# Fitting a minibinder to regulator of microtubule dynamics protein 1

The target was regulator of microtubule dynamics protein 1 from Caenorhabditis elegans.

Target sequence: MESFATSDKLFESREFVKGLEELKKRREDGEMTCDLLWRMCRFCHELSTTMSGEQRRKMLIEGRDYGLEAMDLDPSSFLAAKWTAIMFGLVVDQLPTKEKINDGGRLKDMLDKALELDPTDFALLHLRARFSYTIANLSWLERKAASMLYSEVPKATIDDALVDFKAAYNQNADWIENLLFLSKCHLAKKEKQQAREMLNKAIVLPAASSNDAQFVTECKSLLQKC

Starting minibinder sequence: GVEAFLDEPKSLRLFERLDSLSDEEAEREIDRILGSVTDDPRKQEAIFRIFLAYYLYGGDFSDYADELRRVLAQ

Modelled complex:
């Protein structure tokens, strides 16, 4: 079994192109393990964050396919389950409405499986909460359309999303995106004081990325409505 | 009436309107429109399922419209 010390160090130093290239060479040389594949999936995830358009779409699909193969090799691997769920969800976000609905139930199953293996992963808790939030906010037409593809469309409520967003908060309290969605759930329930508390915490945290800056801007807008 | 389902611009605007309504409003609106097309509940259900399939899958509007016309002619 080959070590991952070199590729893990490349990941930690954010040398994602070099890390993925190293693991691709190992795969080309015949290495076929779950631990290789979910790492390739994770590298694809990080590379995709600097891409757009067709380039990004292709990278997301490549990573998803590595993750799916990793899960075929070892269905009990948490990290394979985690990165597969993340990448599968990101590919679904790129799809037309029809294909988003087709893959939604499968995404839910992946999230549930991964969280059975580690119920404390804050990224997955947030992602499942986002899934529940999306379901809770589907329009009547969207729900009727989804029912044509599934025997039973998963039902989810704002309270279901709150359970997972709160669990994510307990694991990482200083996460602007999670605080934003906690506040959105509280506002949906007409709980202005709790929303205001989450929003006030979010707007004083350092914005580490352009995404964080956008989330802070939305937080400030929502705070005016409280 | 029937033009909400057989005129492509009107069908697309109907999707948008239904997506923006509350559950009760959307149900009333689609029931009203289906009722204006036919009083046969089986035809209403068939038309609605064809409409939902077009919402989901898109595709060629003429194929969708032809399927609707076959249901109405029965």

Every structure and every change in binding described here was predicted by computation rather than measured.

## Round 1: D19I

The binder bearing D19I was predicted to underperform the starting design, which served as the first baseline. Asp19, on the binder's second helix, had hydrogen-bonded to target Ser139 while lying near the like charge of target Glu142. Isoleucine removed that charge, but its side chain cannot form hydrogen bonds, and the variant could not be placed reliably on the target. Polarity may have mattered more here than relief from repulsion. Asp19 stayed.

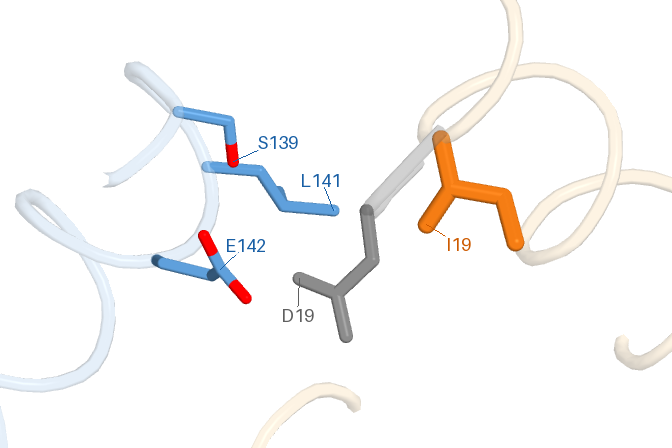
D19I is shown with the old side chain in gray, the new one in orange, and target Ser139, Leu141 and Glu142 in blue. Throughout, dashed lines are the polar contacts of just the one model drawn; a bond that most other predictions lack is treated as absent in the text.

## Round 2: L18M

For this binder, L18M hindered predicted binding and was dropped. Leu18, also on helix 2, had rested against target Leu141. Methionine is hydrophobic too, but longer and more flexible, so it may have fitted less snugly than branched leucine. The modelled complex was too uncertain to confirm this.

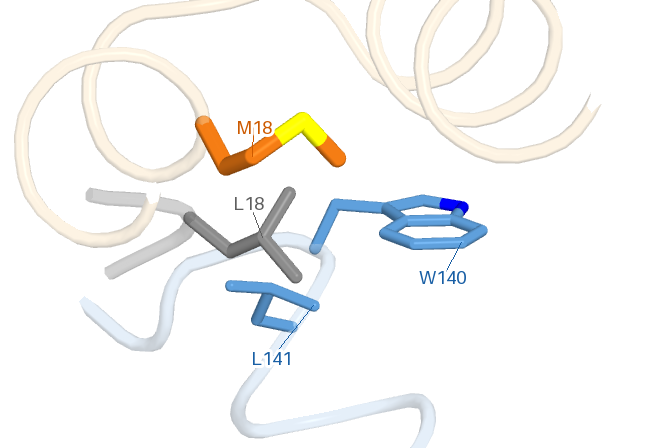
L18M is shown beside target Trp140 and Leu141.

## Round 3: R49Y+A53W

Following R49Y+A53W, the modelled complex showed impaired binding. On binder helix 4, Arg49 had lain against target Met148, while Ala53 had no consistent partner. With both replacements, no dependable binding arrangement emerged. Two bulky aromatic rings a helical turn apart may have crowded this face, although either alone could have been responsible. Neither was kept.

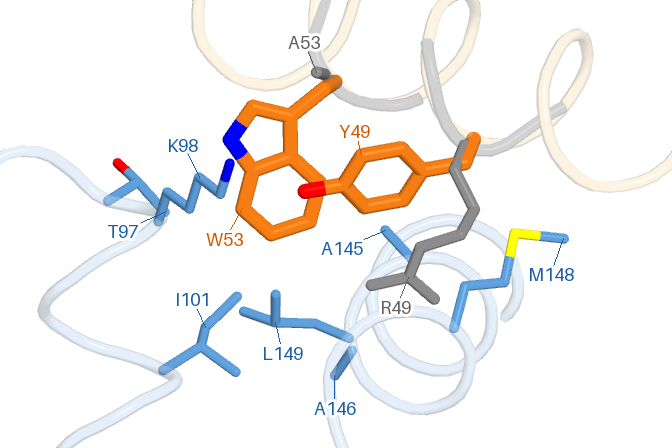
R49Y+A53W is shown with the old binder overlaid on the new pose, near target residues including Lys98, Met148 and Leu149.

## Round 4: D19E

Relative to the baseline, D19E was predicted to be neutral for binding. Binder Glu19 gave up aspartate's hydrogen bond to target Ser139 and instead leaned on Ser139 and Leu141, still close to the target's negative Glu142. Elsewhere, binder Glu27 gained a hydrogen bond to target Trp140, and a backbone hydrogen bond linked binder Leu56 with target Lys98. Set beside D19I, this suggested that position 19 tolerated extra length better than lost polarity. The baseline did not change.

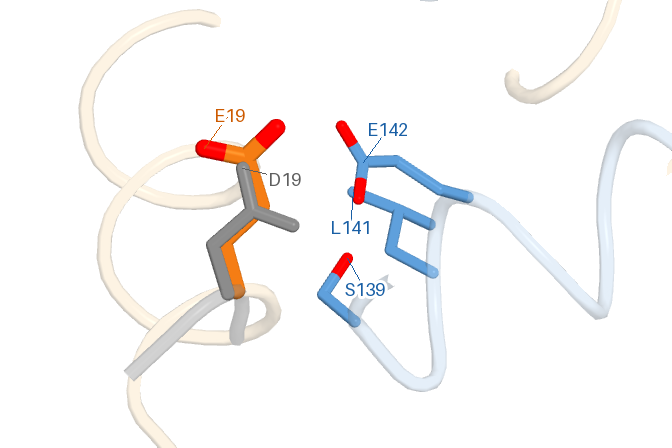
D19E is shown with target Ser139, Leu141 and Glu142.

## Round 5: L56V

The binder bearing L56V slightly outperformed the baseline in the predictions. Leu56, on helix 4, had touched target Lys98, Ala145 and Leu149. Valine, one carbon smaller, retained Lys98 and Leu149 but no longer reached Ala145. A compact hydrophobic residue may have let the helix settle more comfortably, though the contacts did not explain the small gain. L56V entered the baseline.

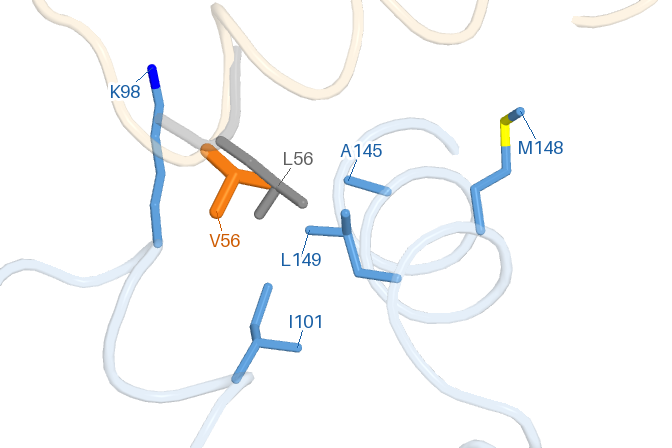
L56V is shown among target Lys98, Ile101, Ala145, Met148 and Leu149.

## Round 6: D19E+Y57E

D19E+Y57E helped predicted binding. Tyr57, on binder helix 4, had made no lasting contact, whereas glutamate there hydrogen-bonded to Tyr150 in a target loop. Binder Glu19 stayed against target Leu141, but lost the hydrogen bond to target Ser139 and approached the like charge of Glu142. Binder Val56 also lost touch with target Lys98.

Because D19E alone had been neutral, Y57E and its new hydrogen bond were the likelier source of the gain, although that earlier comparison preceded L56V. Both replacements were carried forward.

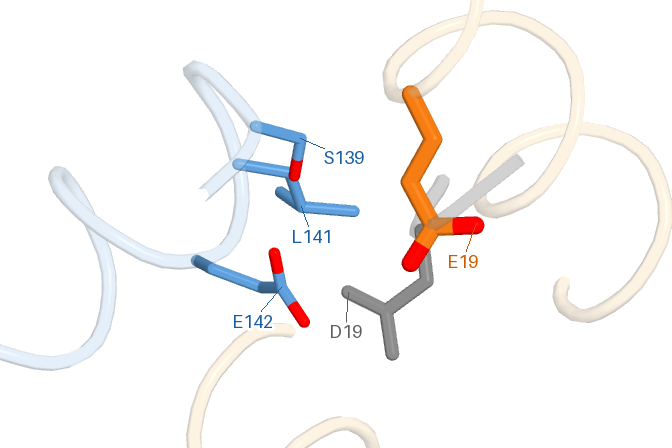
D19E is shown next to target Ser139, Leu141 and Glu142.

## Round 7: L52M+V56I

Following L52M+V56I, computed binding was essentially unchanged. On helix 4, Met52 kept leucine's contacts with target Lys144, Ala145 and Met148, and exchanged Leu149 for Leu141. Binder Ile56 stayed on target Leu149 but traded Thr97 and Tyr150 for Ala145, Met148 and Lys98, forming a hydrogen bond between its backbone and that of Lys98.

Among other shifts, binder Glu57 gained a salt bridge to target Lys98, while binder Arg49 lost its hydrogen bond to the backbone of target Met148. Gains and losses apparently cancelled, so attractive new contacts were not enough to signal a better design. The pair was set aside.

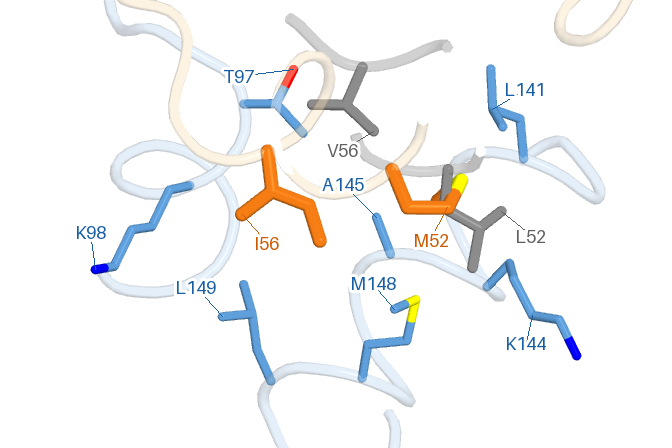
L52M+V56I is shown with target residues including Lys98, Lys144, Ala145, Met148 and Leu149.

## Round 8: E27D+D39S

Relative to the baseline, E27D+D39S was predicted to benefit binding. Glu27, on binder helix 3, had simply rested on target Trp140. The shorter aspartate hydrogen-bonded to that tryptophan and formed a salt bridge with target Lys144, plausibly because it held the same charge in a better place. Binder position 39, in a loop, had no regular target contact before or after.

Nearby, binder Leu18 and Glu19 stopped packing against target Leu141, and Glu19 hydrogen-bonded to its backbone instead. Asp27 offered the more visible explanation, but neither replacement was tested alone. Both joined the baseline.

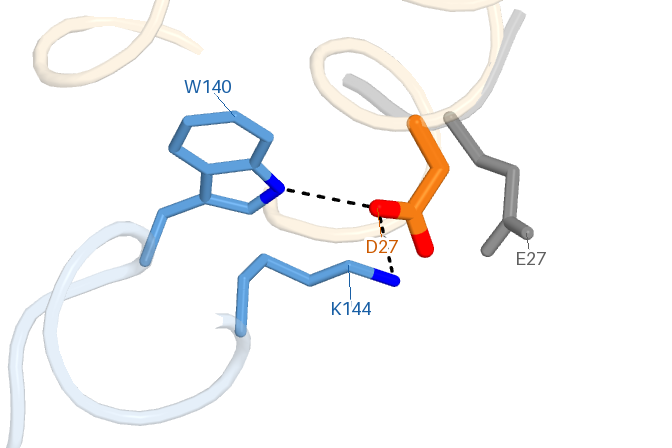
E27D is shown beside target Trp140 and Lys144.

## Round 9: A4V

The binder bearing A4V was predicted to perform like the baseline. Position 4, on helix 1, did not consistently engage the target as either alanine or valine, which probably explained the indifference. Farther away, binder Leu52 picked up target Leu141, and binder Glu57 lost its packing against target Tyr150. Ala4 was retained.

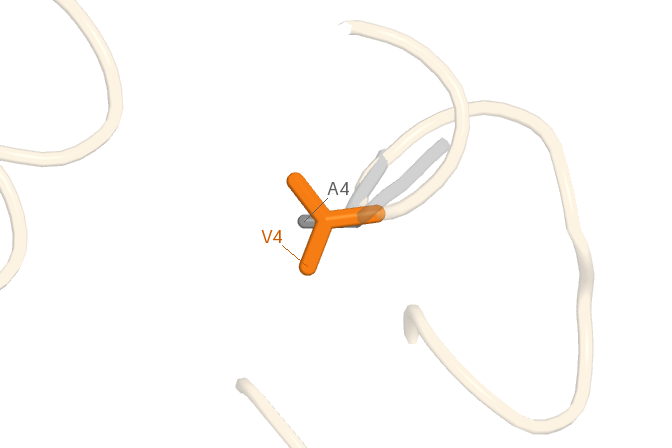
A4V is shown with no target residue close enough to draw.

## Round 10: D27Y+L52M

For this binder, D27Y+L52M severely hindered predicted binding and was rejected. Binder Asp27 had made polar links to target Trp140 and Lys144, while binder Leu52 had nestled against both and against Met148. The variant had no trustworthy placement. Tyrosine is much larger than aspartate and lacks the charge for a salt bridge, making it a reasonable suspect. However, Met52 had been tolerated only alongside V56I on an earlier baseline, so it could not be cleared.

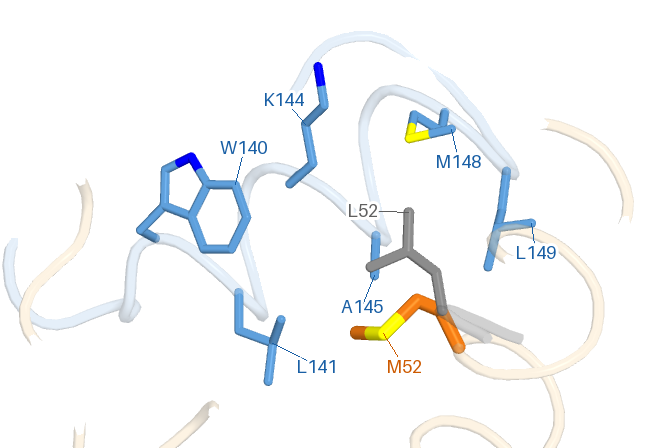
L52M is shown among target Trp140, Leu141, Lys144, Ala145, Met148 and Leu149.

## Round 11: F48L+A53K

Following F48L+A53K, the complex showed weaker predicted binding. Phe48, on binder helix 4, had spanned target Trp140, Lys144 and Met148, whereas the smaller leucine reached only Met148. Binder Lys53 lay against target Leu149, which alanine had merely grazed.

Binder Leu18 and Glu19 regained some packing, but the losses included Asp27's salt bridge to target Lys144 and Arg49's contact with target Leu149. The missing ring, the added positive charge or their combination could have unsettled the interface. The baseline stood.

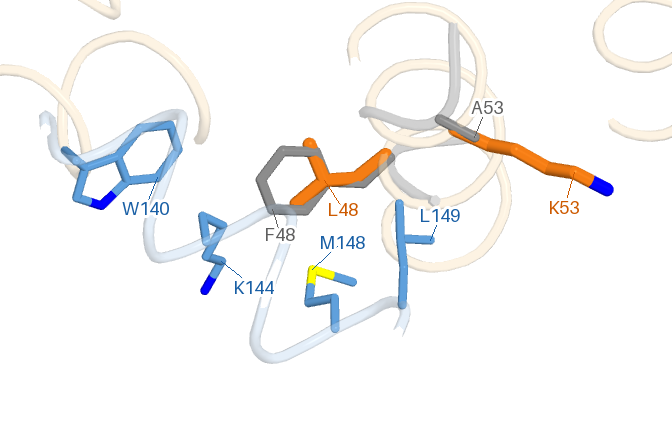
F48L+A53K is shown with target Trp140, Lys144, Met148 and Leu149.

## Round 12: Y55F+E57D

Y55F+E57D was predicted to be detrimental to binding relative to the baseline. Both helix 4 replacements were conservative. Phe55 still touched target Leu141, and Asp57 still hydrogen-bonded to target Tyr150, though without glutamate's additional packing against it. Shorter reach at position 57 or the missing hydroxyl at 55 may have been costly, even though binder Glu19 regained a hydrogen bond to target Ser139. Neither replacement was adopted.

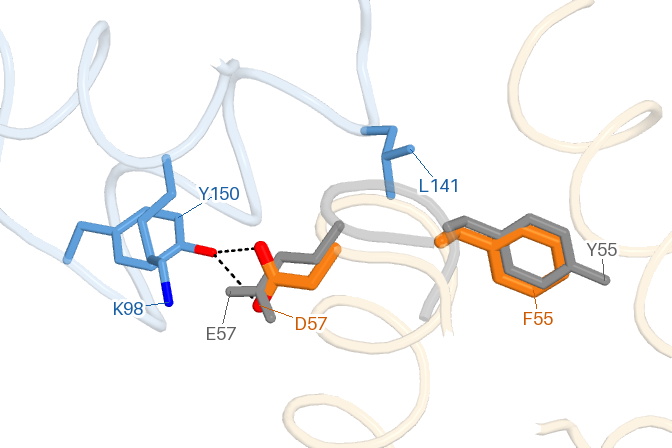
Y55F+E57D is shown near target Lys98, Leu141 and Tyr150.

## Round 13: E19F+A26V

The binder bearing E19F+A26V fell far below the baseline in predicted binding. Its Glu19 had hydrogen-bonded to the backbone of target Trp140 and Leu141, and its Ala26, on helix 3, had sat against Trp140. The new complex was too uncertain for its contacts to be read. Phenylalanine's side chain could not supply those hydrogen bonds, echoing the lost polarity of D19I, while branched valine may have crowded the tryptophan. Both were discarded.

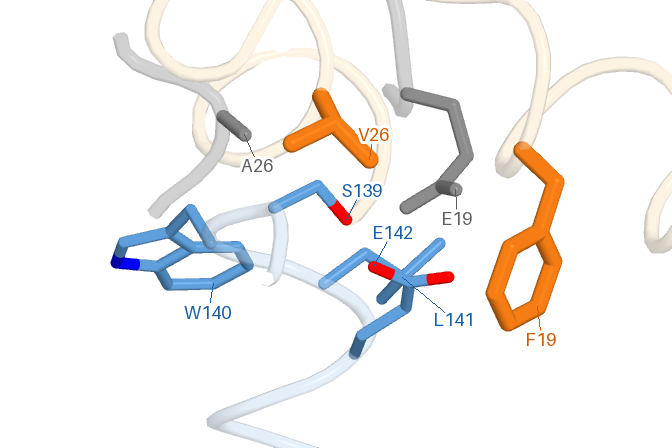
E19F+A26V is shown with target Ser139, Trp140, Leu141 and Glu142.

## Round 14: F15R+F48L

F15R+F48L helped modelled binding, and both replacements entered the baseline. Arg15, on binder helix 2, lay against target Leu141 as phenylalanine had; arginine can pack through its hydrocarbon stem while its charged tip faces water. Binder Leu48 again kept only target Met148. Binder Glu19 exchanged its hydrogen bond to the target's Leu141 backbone for one to Ser139, and packed against both residues.

F48L had now appeared in pairs with opposite outcomes, so its own effect remained unknown. Unlike in round 11, the salt bridge from binder Asp27 to target Lys144 survived, which may have contributed to the difference.

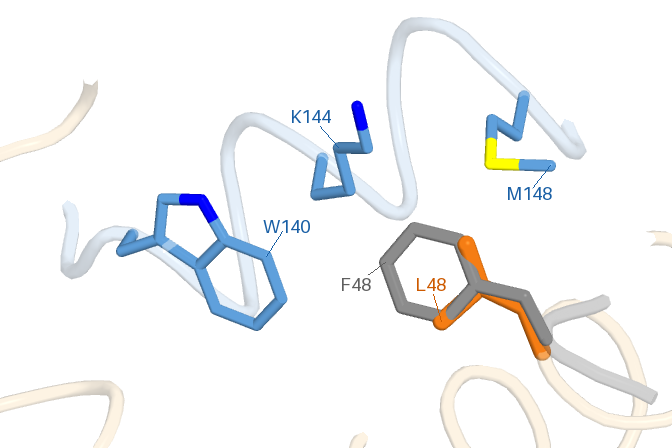
F48L is shown beside target Trp140, Lys144 and Met148.

## Round 15: L18F+L52I

Following L18F+L52I, the modelled complex showed impaired binding. Binder Phe18 touched target Trp140, as leucine had. Binder Ile52 kept most of its target neighbours but swapped Met148 for Leu149. Although binder Phe51 gained target Leu141, binder Glu19 lost its hydrogen bond to target Ser139 and its packing against Ser139 and Leu141. Extra bulk at 18 or branching nearer the backbone at 52 may have shifted the fit. The pair was not kept.

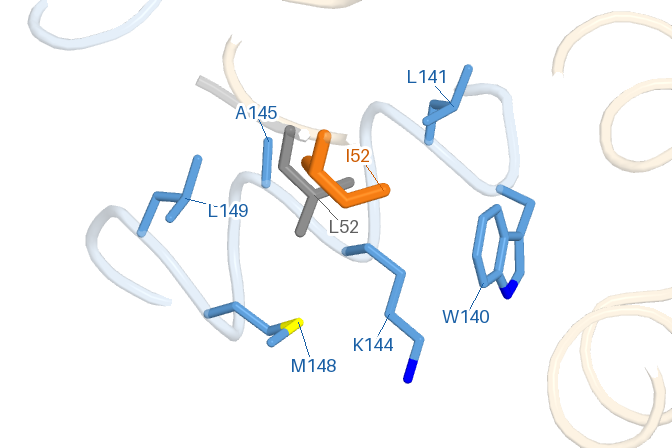
L52I is shown among target Trp140, Leu141, Lys144, Ala145, Met148 and Leu149.

## The resulting design

The best design came from round 14 and carried F15R+D19E+E27D+D39S+F48L+L56V+Y57E. It ranked far above the starting design in predicted binding, and its interface was modelled with moderate confidence.

Final sequence: GVEAFLDEPKSLRLRERLESLSDEEADREIDRILGSVTSDPRKQEAILRIFLAYYVEGGDFSDYADELRRVLAQ

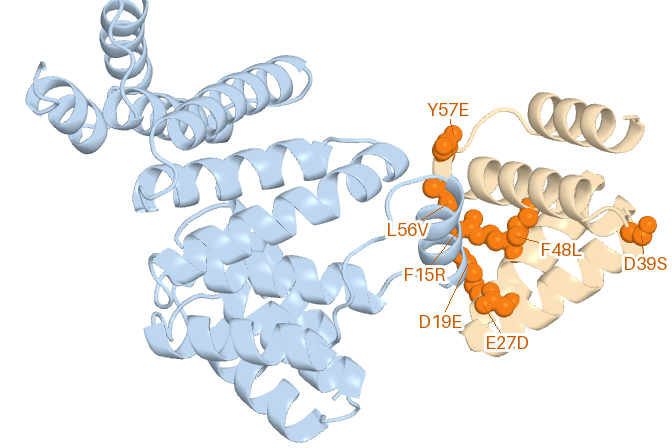
The whole final complex is shown with the target in pale blue, the binder in pale orange, and side chains that differ from the start as orange spheres.

## What the target wanted from a binder

The predictions favoured hydrophobic cover for the target helix bearing Trp140, Leu141, Ala145, Met148 and Leu149. Binder Leu52 lay at the centre, and no pair that replaced it improved on the baseline. Binder Leu18, Ala26 and Ile30 surrounded target Trp140, Arg15 and Tyr55 met target Leu141, and Leu48 and Arg49 covered target Met148, with Arg49 also hydrogen-bonding to its backbone. At binder position 56, compact valine held a slight edge over leucine.

Around that patch, the favoured designs carried acidic side chains of suitable reach. Binder Glu19 hydrogen-bonded to target Ser139, Asp23 paired with target Arg143, Asp27 engaged target Trp140 and Lys144, and Glu57 reached target Tyr150. Position 19 accepted either acidic residue.

On the binder, the predictions argued against a hydrophobic residue at 19 and methionine at 18. More tentatively, since the evidence came from paired replacements, they disfavoured phenylalanine at 18, added bulk at 26 or 53, tyrosine at 27 or 49, isoleucine at 52, and trimming Tyr55 and Glu57 together. Overall, they favoured modestly sized hydrophobic side chains bordered by well-placed acidic ones.